Mutating a nanobody against a Vibrio DUF1090 protein

The target is a DUF1090 domain-containing protein from Vibrio, possibly a single domain of it: MKLTSLLLPAFFTLASSAVFAQDCSDKTGCEEKICQIEKQLDLAKQNNNSHKEKGLTTALQNAKEHCTTDGLSDDLKGKIDDVKDDMSEHQDDLKEAMKDQKFDKVSKYKEKLAEDNKKLEQLNSELNKLQ

The starting nanobody, numbered sequentially like the target, is: QVQLQESGGGLVQAGGSLRLSCAASGRTFIPGTVGWFRQAPGKEREFVAAINLIEDSTYDADSVKGRFAISRDNAKNTVYLQMNSLKPEDTAVYYCAARRVIIISTEAALYDYWGQGTQVTVSS

A model of the two together, with the target as the first chain:
């Protein structure tokens, strides 16, 4: 005897047990920073990580009291400068690897430069959102 | 200090051609990437074309693809933008720009060195 397959309706609530992370995607600047810290704090509480919870509570209070657009802009500009320094170093390493015909290193440094360029594009995008 | 100098701009009739040159001057300069940007009055600076000076790979904006070609001389000290089939819409100040690294970018903000620009005017 062939059994007829039946669809079980018991799966109507598949999403009900999911823990949804706080959505910060519609926020910018200081509001986004605070939202991201609150997200990490919630995760630390869920994991019973009291050390991380305490540190994030302090970070949240500090952000609420001290975050400014100018401060965020300065931080981003500093990160941009750091990435540009890394890129300059990787470019020099690439030139040396090419001169020495070390083709595995050439490939490595081209990958590092591509990663650095992605970071730079992301940081410039974040900086433009503040302006 | 790196200084870039554009040359070869001017007035040309629609359908004509120009070749722009970009040369580095001053201290020794070893760029990884050279690009051309343009800015028409009242518009934002727009990417045109760029070249990776180590691998000689190039990238052209869609608006100029097939009409413009970026290249360099064998001494690798001068970069050219050959502009053919010029249209009135190509009228702009053209800027040479450079990055120390070999990664081509269409974002002007990622270019650290800039020339003063050369005017290209295409009459109908």

All the structures and binding changes here are computational predictions, not experimental observations.

1. The first variant is R100→G, in the nanobody's CDR3, where the arginine hydrogen-bonds to target S88 and forms a salt bridge with target D92. The predicted binding verdict is unfavorable, so the starting design stays as the baseline. The variant has no reliable modelled pose. Glycine removes the charged side chain and loosens the backbone, and either could unsettle the loop.

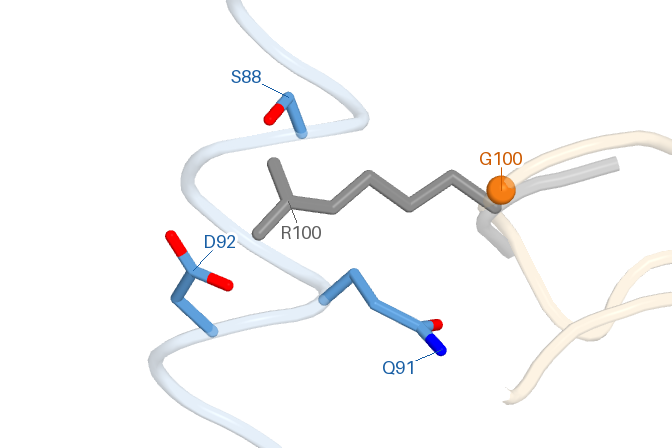
R100→G beside target S88, Q91 and D92, with the old side chain in gray, the new one in orange and target residues in blue. Throughout, dashed lines are the polar contacts of just the one model drawn; a bond that most other predictions lack is treated as absent in the text.

2. I30→W enlarges a CDR1 residue that has no consistent contact with the target. The mutation makes predicted binding much weaker and is dropped. The model cannot place this variant with confidence, and no lost contact explains why. Tryptophan may simply be too bulky for this part of the loop.

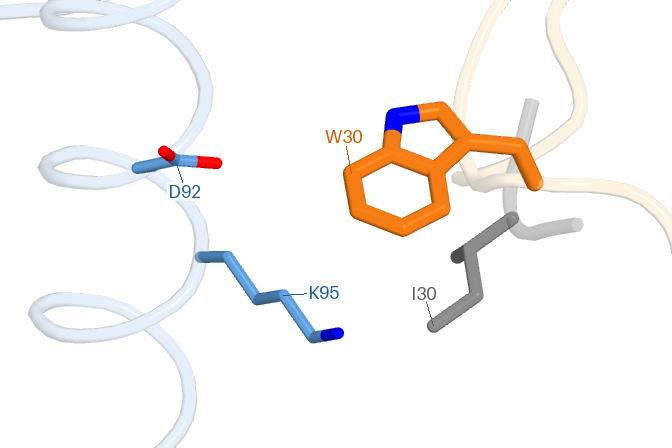
I30→W with target D92 and K95.

3. Next door, P31→D replaces another CDR1 residue without a steady hold on the target. The variant's predicted affinity increases, and it becomes the baseline. D31 packs against target K95, forms a salt bridge with it, and makes a backbone hydrogen bond to target Q91. The likely benefit is that CDR1 now joins the interface, offering a negative charge to a positive lysine.

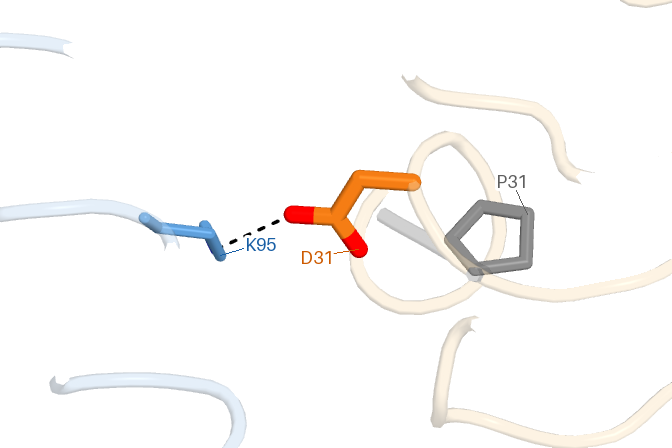
P31→D with target K95.

4. R99→K swaps one positive residue for another in CDR3, where the arginine hydrogen-bonds to target N117. Looking at this mutation, the computed verdict is unfavorable, and R99 stays. The lysine only grazes N117, although nanobody V101 gains packing on target L113. Charge alone seems insufficient: arginine's longer reach and broad hydrogen-bonding tip probably matter.

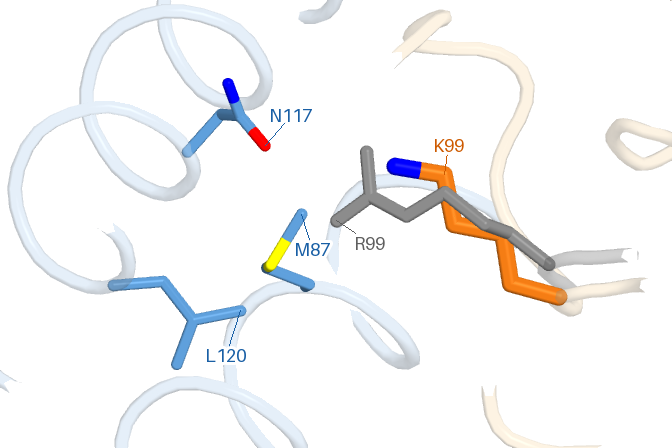
R99→K with target M87, N117 and L120.

5. V101→Y puts an aromatic ring in CDR3, in place of a valine that packs against target M87 and Q91. It makes predicted binding essentially no different, so the baseline keeps valine. The tyrosine still rests on M87 and hydrogen-bonds to the backbone of target K84, but no longer packs on Q91. This looks like an even trade.

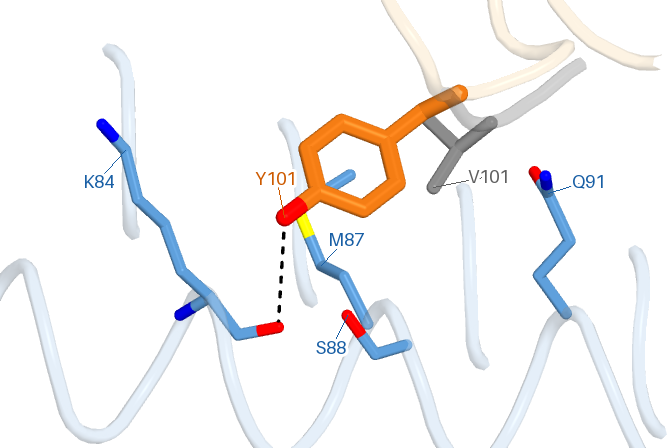
V101→Y with target K84, M87, S88 and Q91.

6. D31→P/I54→L/R99→A changes all three CDRs. In the baseline, D31 engages target Q91 and K95, I54 in CDR2 packs on target M98, and R99 bonds to target N117. The variant's predicted affinity decreases sharply, and it is set aside. No trustworthy pose emerges. Losing two polar anchors together is a plausible cause, but the leucine's share cannot be separated out.

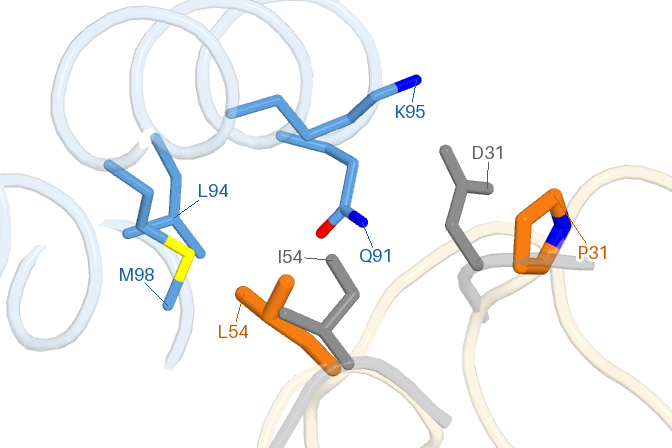
D31→P and I54→L, overlaid on the earlier design's pose, with target Q91, L94, K95 and M98.

7. R100→K revisits a CDR3 arginine that, in the current baseline, only brushes target Q91. The predicted verdict is neutral, and R100 is retained. K100 hydrogen-bonds to Q91 through its backbone, which needs no particular side-chain tip. Together with the glycine result, this suggests that either long, positive residue will serve here.

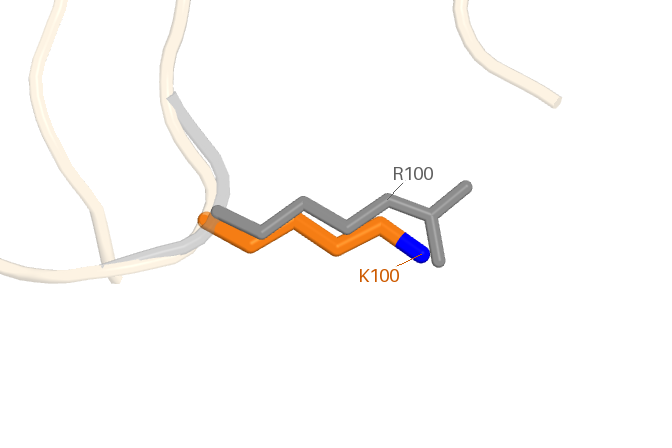
R100→K, with no target residue near enough to be drawn.

8. E107→R reverses a charge in CDR3. The glutamate packs against target E121, putting two negative groups close together. The mutation leaves predicted binding about the same and is not adopted. R107 keeps the packing and forms a salt bridge with E121, so the contacts alone do not explain the flat result. The cost of shedding water and immobilizing a long side chain may cancel the attraction.

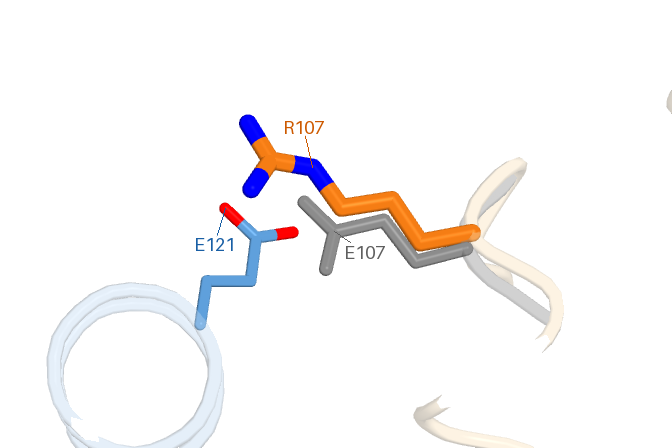
E107→R with target E121.

9. R99→L puts a hydrophobic side chain in place of the CDR3 arginine that bonds to target N117. The variant's predicted affinity decreases, so the baseline holds. The pose shifts, leaving L99 in only glancing contact with target K84. Nanobody R100 picks up target D81, K84 and D85, but V101, I102 and I103 lose their packing on target Q91, L94 and L113, respectively. As with lysine, the N117 bond is gone, and it may be what helps keep CDR3 aligned.

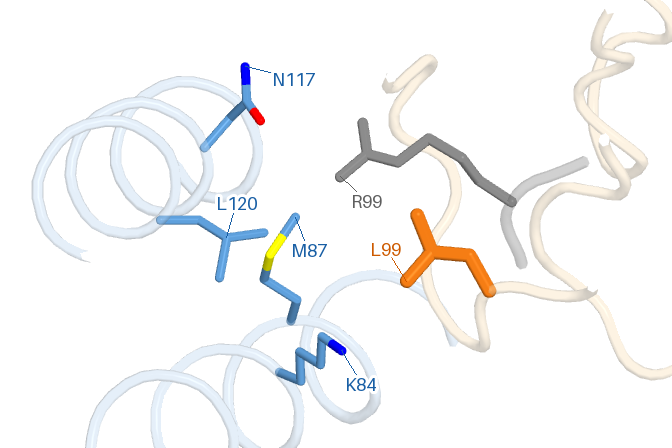
R99→L with target K84, M87, N117 and L120.

10. D31→L/I103→T/E107→G alters CDR1 and CDR3 together. D31 contacts target Q91 and K95, I103 packs on target L113 and N117, and E107 lies against target E121. The predicted verdict is strongly unfavorable, and none of the mutations is kept. The model finds no convincing pose. A lost charge pair, a smaller and more polar residue at 103, and a floppier loop could each contribute.

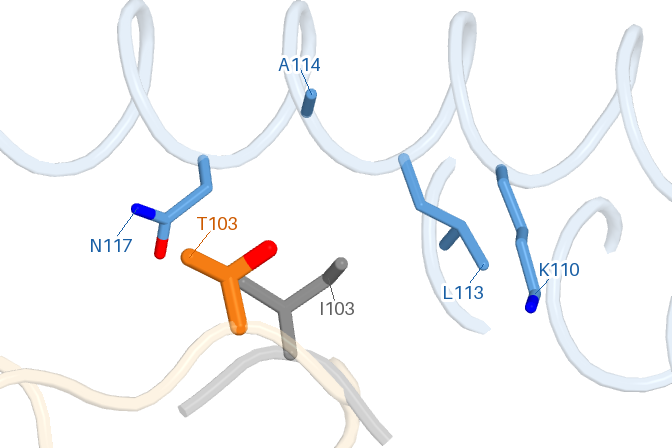
I103→T with target K110, L113, A114 and N117.

11. D31→E lengthens by one carbon the CDR1 acid that pairs with target K95 and bonds through its backbone to target Q91. This makes no real difference to predicted binding, and D31 stays. Glutamate preserves the packing and salt bridge with K95 but lacks the Q91 bond. The charge pair appears to matter more than the exact length of the side chain.

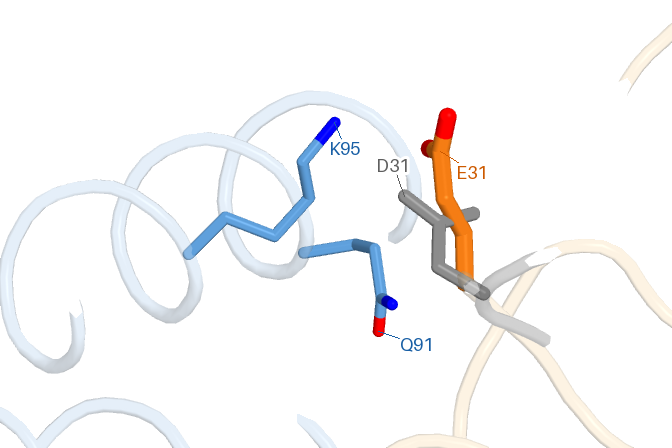
D31→E with target Q91 and K95.

12. D31→G removes the side chain from the same residue, the nanobody's link to target K95 and Q91 in CDR1. The variant's predicted affinity falls steeply, and it is discarded. Its pose is too uncertain to read contacts from. The missing charge is probably part of the reason, but the starting design managed a pose with uncharged proline, so glycine's flexibility may add to the damage.

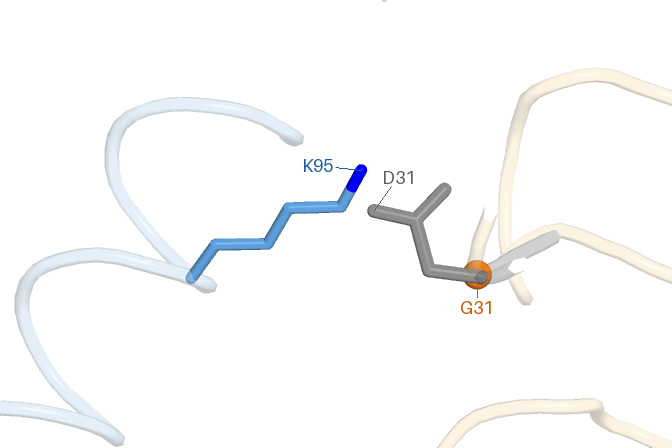
D31→G with target K95.

13. E107→S/A109→N/L110→V reworks the far end of CDR3. E107 sits against the like-charged target E121, A109 makes no stable contact, and L110 packs on target L120. The predicted verdict is favorable, and all three mutations enter the baseline. S107 still packs on E121, now without the repulsion. N109 hydrogen-bonds to the backbone of E121, and both packs on target N124 and bonds to it through its own backbone. V110 touches L120 and E121, while the unchanged nanobody S105 gains a hydrogen bond to E121. The loop seems to fit this stretch of helix more closely, though this variant alone cannot apportion the credit.

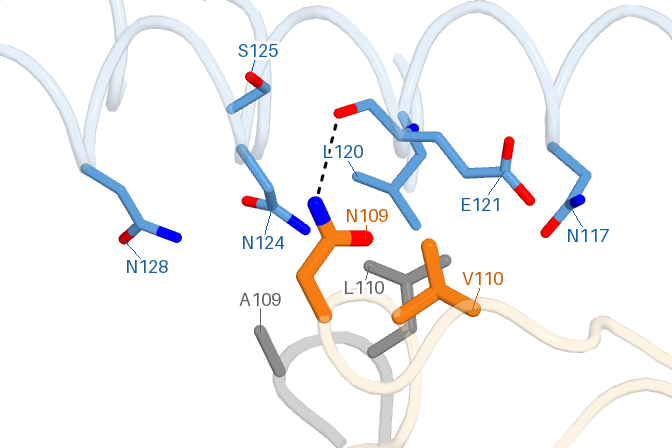
L110→V and A109→N with target N117, L120, E121, N124, S125 and N128.

14. I54→W enlarges the CDR2 residue that now packs on target K95 and M98. Predicted binding is about as strong as before, so isoleucine remains. Tryptophan covers the same two residues while its neighbors rearrange. Nanobody R100 and I102 gain contacts with target Q91 as D31 and V101 lose theirs; I102 also reaches K95, and nanobody E55 comes off M98. There seems to be room for a big ring here, but no net reward.

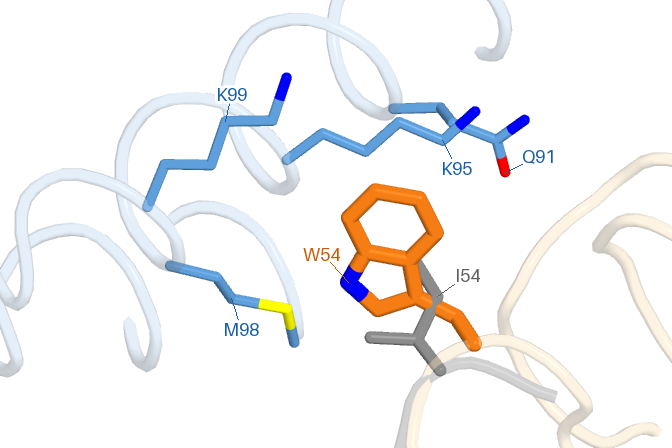
I54→W with target Q91, K95, M98 and K99.

15. V110→L restores the original CDR3 leucine in place of a valine that packs on target L120 and E121. The variant's predicted affinity decreases greatly, and V110 is kept. Leucine touches only L120. Nanobody S105 and N109 also lose their hydrogen bonds to E121, and S107 loses its packing there. The longer side chain may prop the loop away from the helix. Earlier baselines carried leucine, so valine's value may depend on having S107 and N109 alongside it.

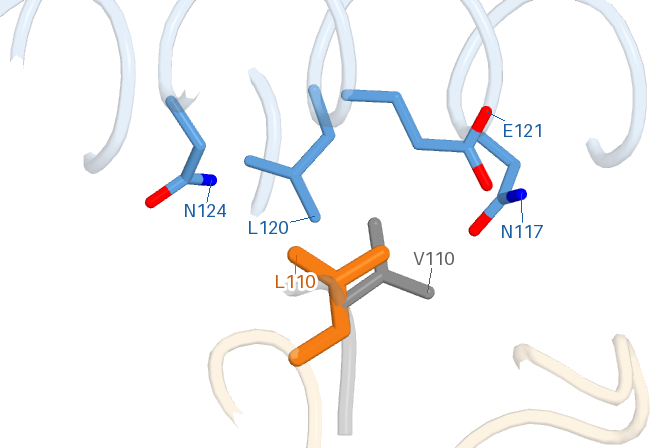
V110→L with target N117, L120, E121 and N124.

16. I54→A/I103→Y/V110→L resizes three hydrophobic residues. I54 in CDR2 packs on target K95 and M98, while in CDR3, I103 meets target L113 and N117, and V110 meets target L120 and E121. The computed verdict is heavily unfavorable, and the baseline is unchanged. A54 has no lasting contact, Y103 adds packing and a hydrogen bond at target A114, and L110 trades E121 for target N124. Nanobody R100 and S107 gain polar contacts, but R99 loses its bond to N117, and E55 and V101 lose packing. Since V110→L is so costly alone, this says little about the other two mutations.

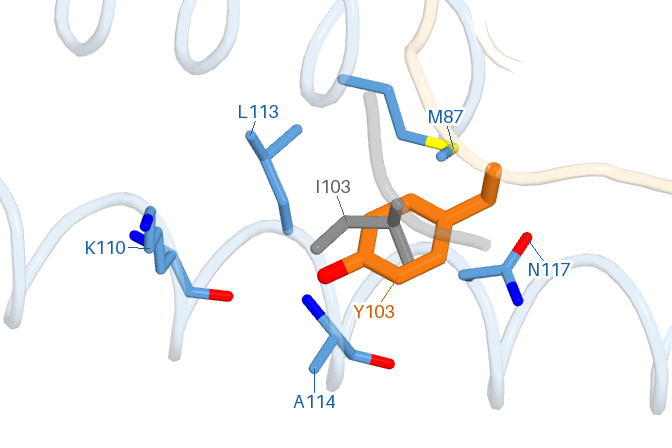
I103→Y with target M87, K110, L113, A114 and N117.

17. V101→I adds one carbon to the CDR3 valine, which in this baseline packs on target M87, Q91 and L113. The mutation makes predicted binding neither stronger nor weaker, and valine stays. I101 contacts M87 and Q91 but not L113. A backbone hydrogen bond to Q91 passes from nanobody D31 to R100, and I103 loses its packing on target N117. As with tyrosine, extra bulk seems to reshuffle contacts without improving the fit.

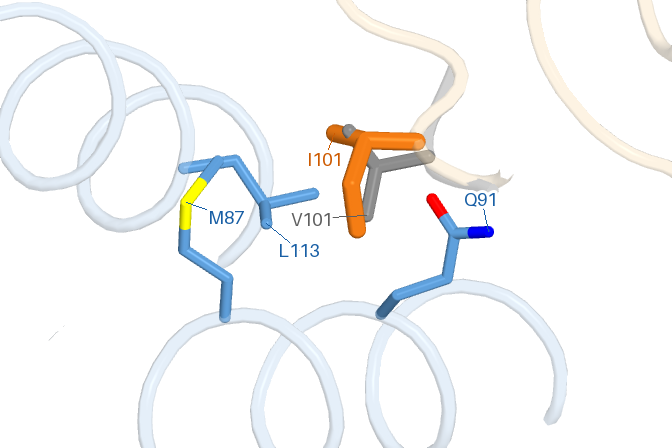
V101→I with target M87, Q91 and L113.

The best design overall is variant 13, which carries P31→D/E107→S/A109→N/L110→V. It is predicted to bind far better than the starting nanobody, with moderate confidence in the modelled interface.

Its sequence is: QVQLQESGGGLVQAGGSLRLSCAASGRTFIDGTVGWFRQAPGKEREFVAAINLIEDSTYDADSVKGRFAISRDNAKNTVYLQMNSLKPEDTAVYYCAARRVIIISTSANVYDYWGQGTQVTVSS

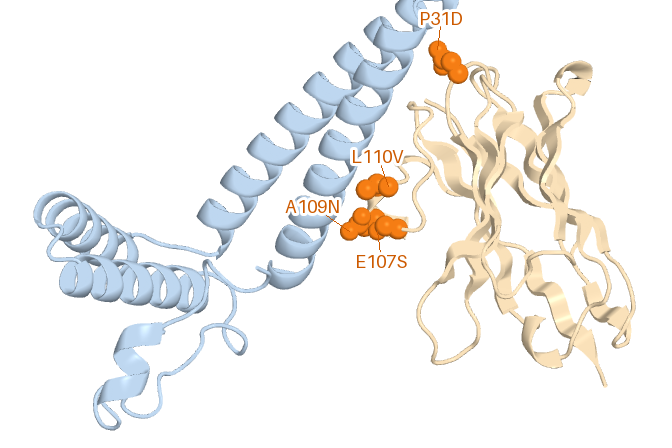
The whole final complex, with the target in pale blue, the nanobody in pale orange and the side chains that differ from the start as orange spheres.

The predictions favor a binder that lays hydrophobic side chains along the target's helices and secures them with polar contacts. In CDR3, V101, I102 and I103 cover target M87, Q91, L94, L113 and N117, while I54 in CDR2 covers target K95 and M98. Larger residues are tolerated at nanobody positions 54 and 101 but bring no predicted gain.

Around that core, the model prefers an acid at position 31, either aspartate or glutamate, to meet target K95, and arginine at 99 to reach target N117. Position 100 accepts arginine or lysine. Nanobody E55 and D112 form salt bridges with target K110 and K84, though neither was varied. Against target L120, E121 and N124, the favored arrangement is a compact valine at 110 supported by the small polar residues S105, S107 and N109.

The predictions argue against glycine at 31 or 100, tryptophan at 30, lysine or leucine at 99, and leucine at 110 once its neighbors are reshaped. They also caution against trusting one attractive contact: a new salt bridge to target E121 leaves predicted binding unchanged, whereas a close fit of several small residues around it comes with a gain.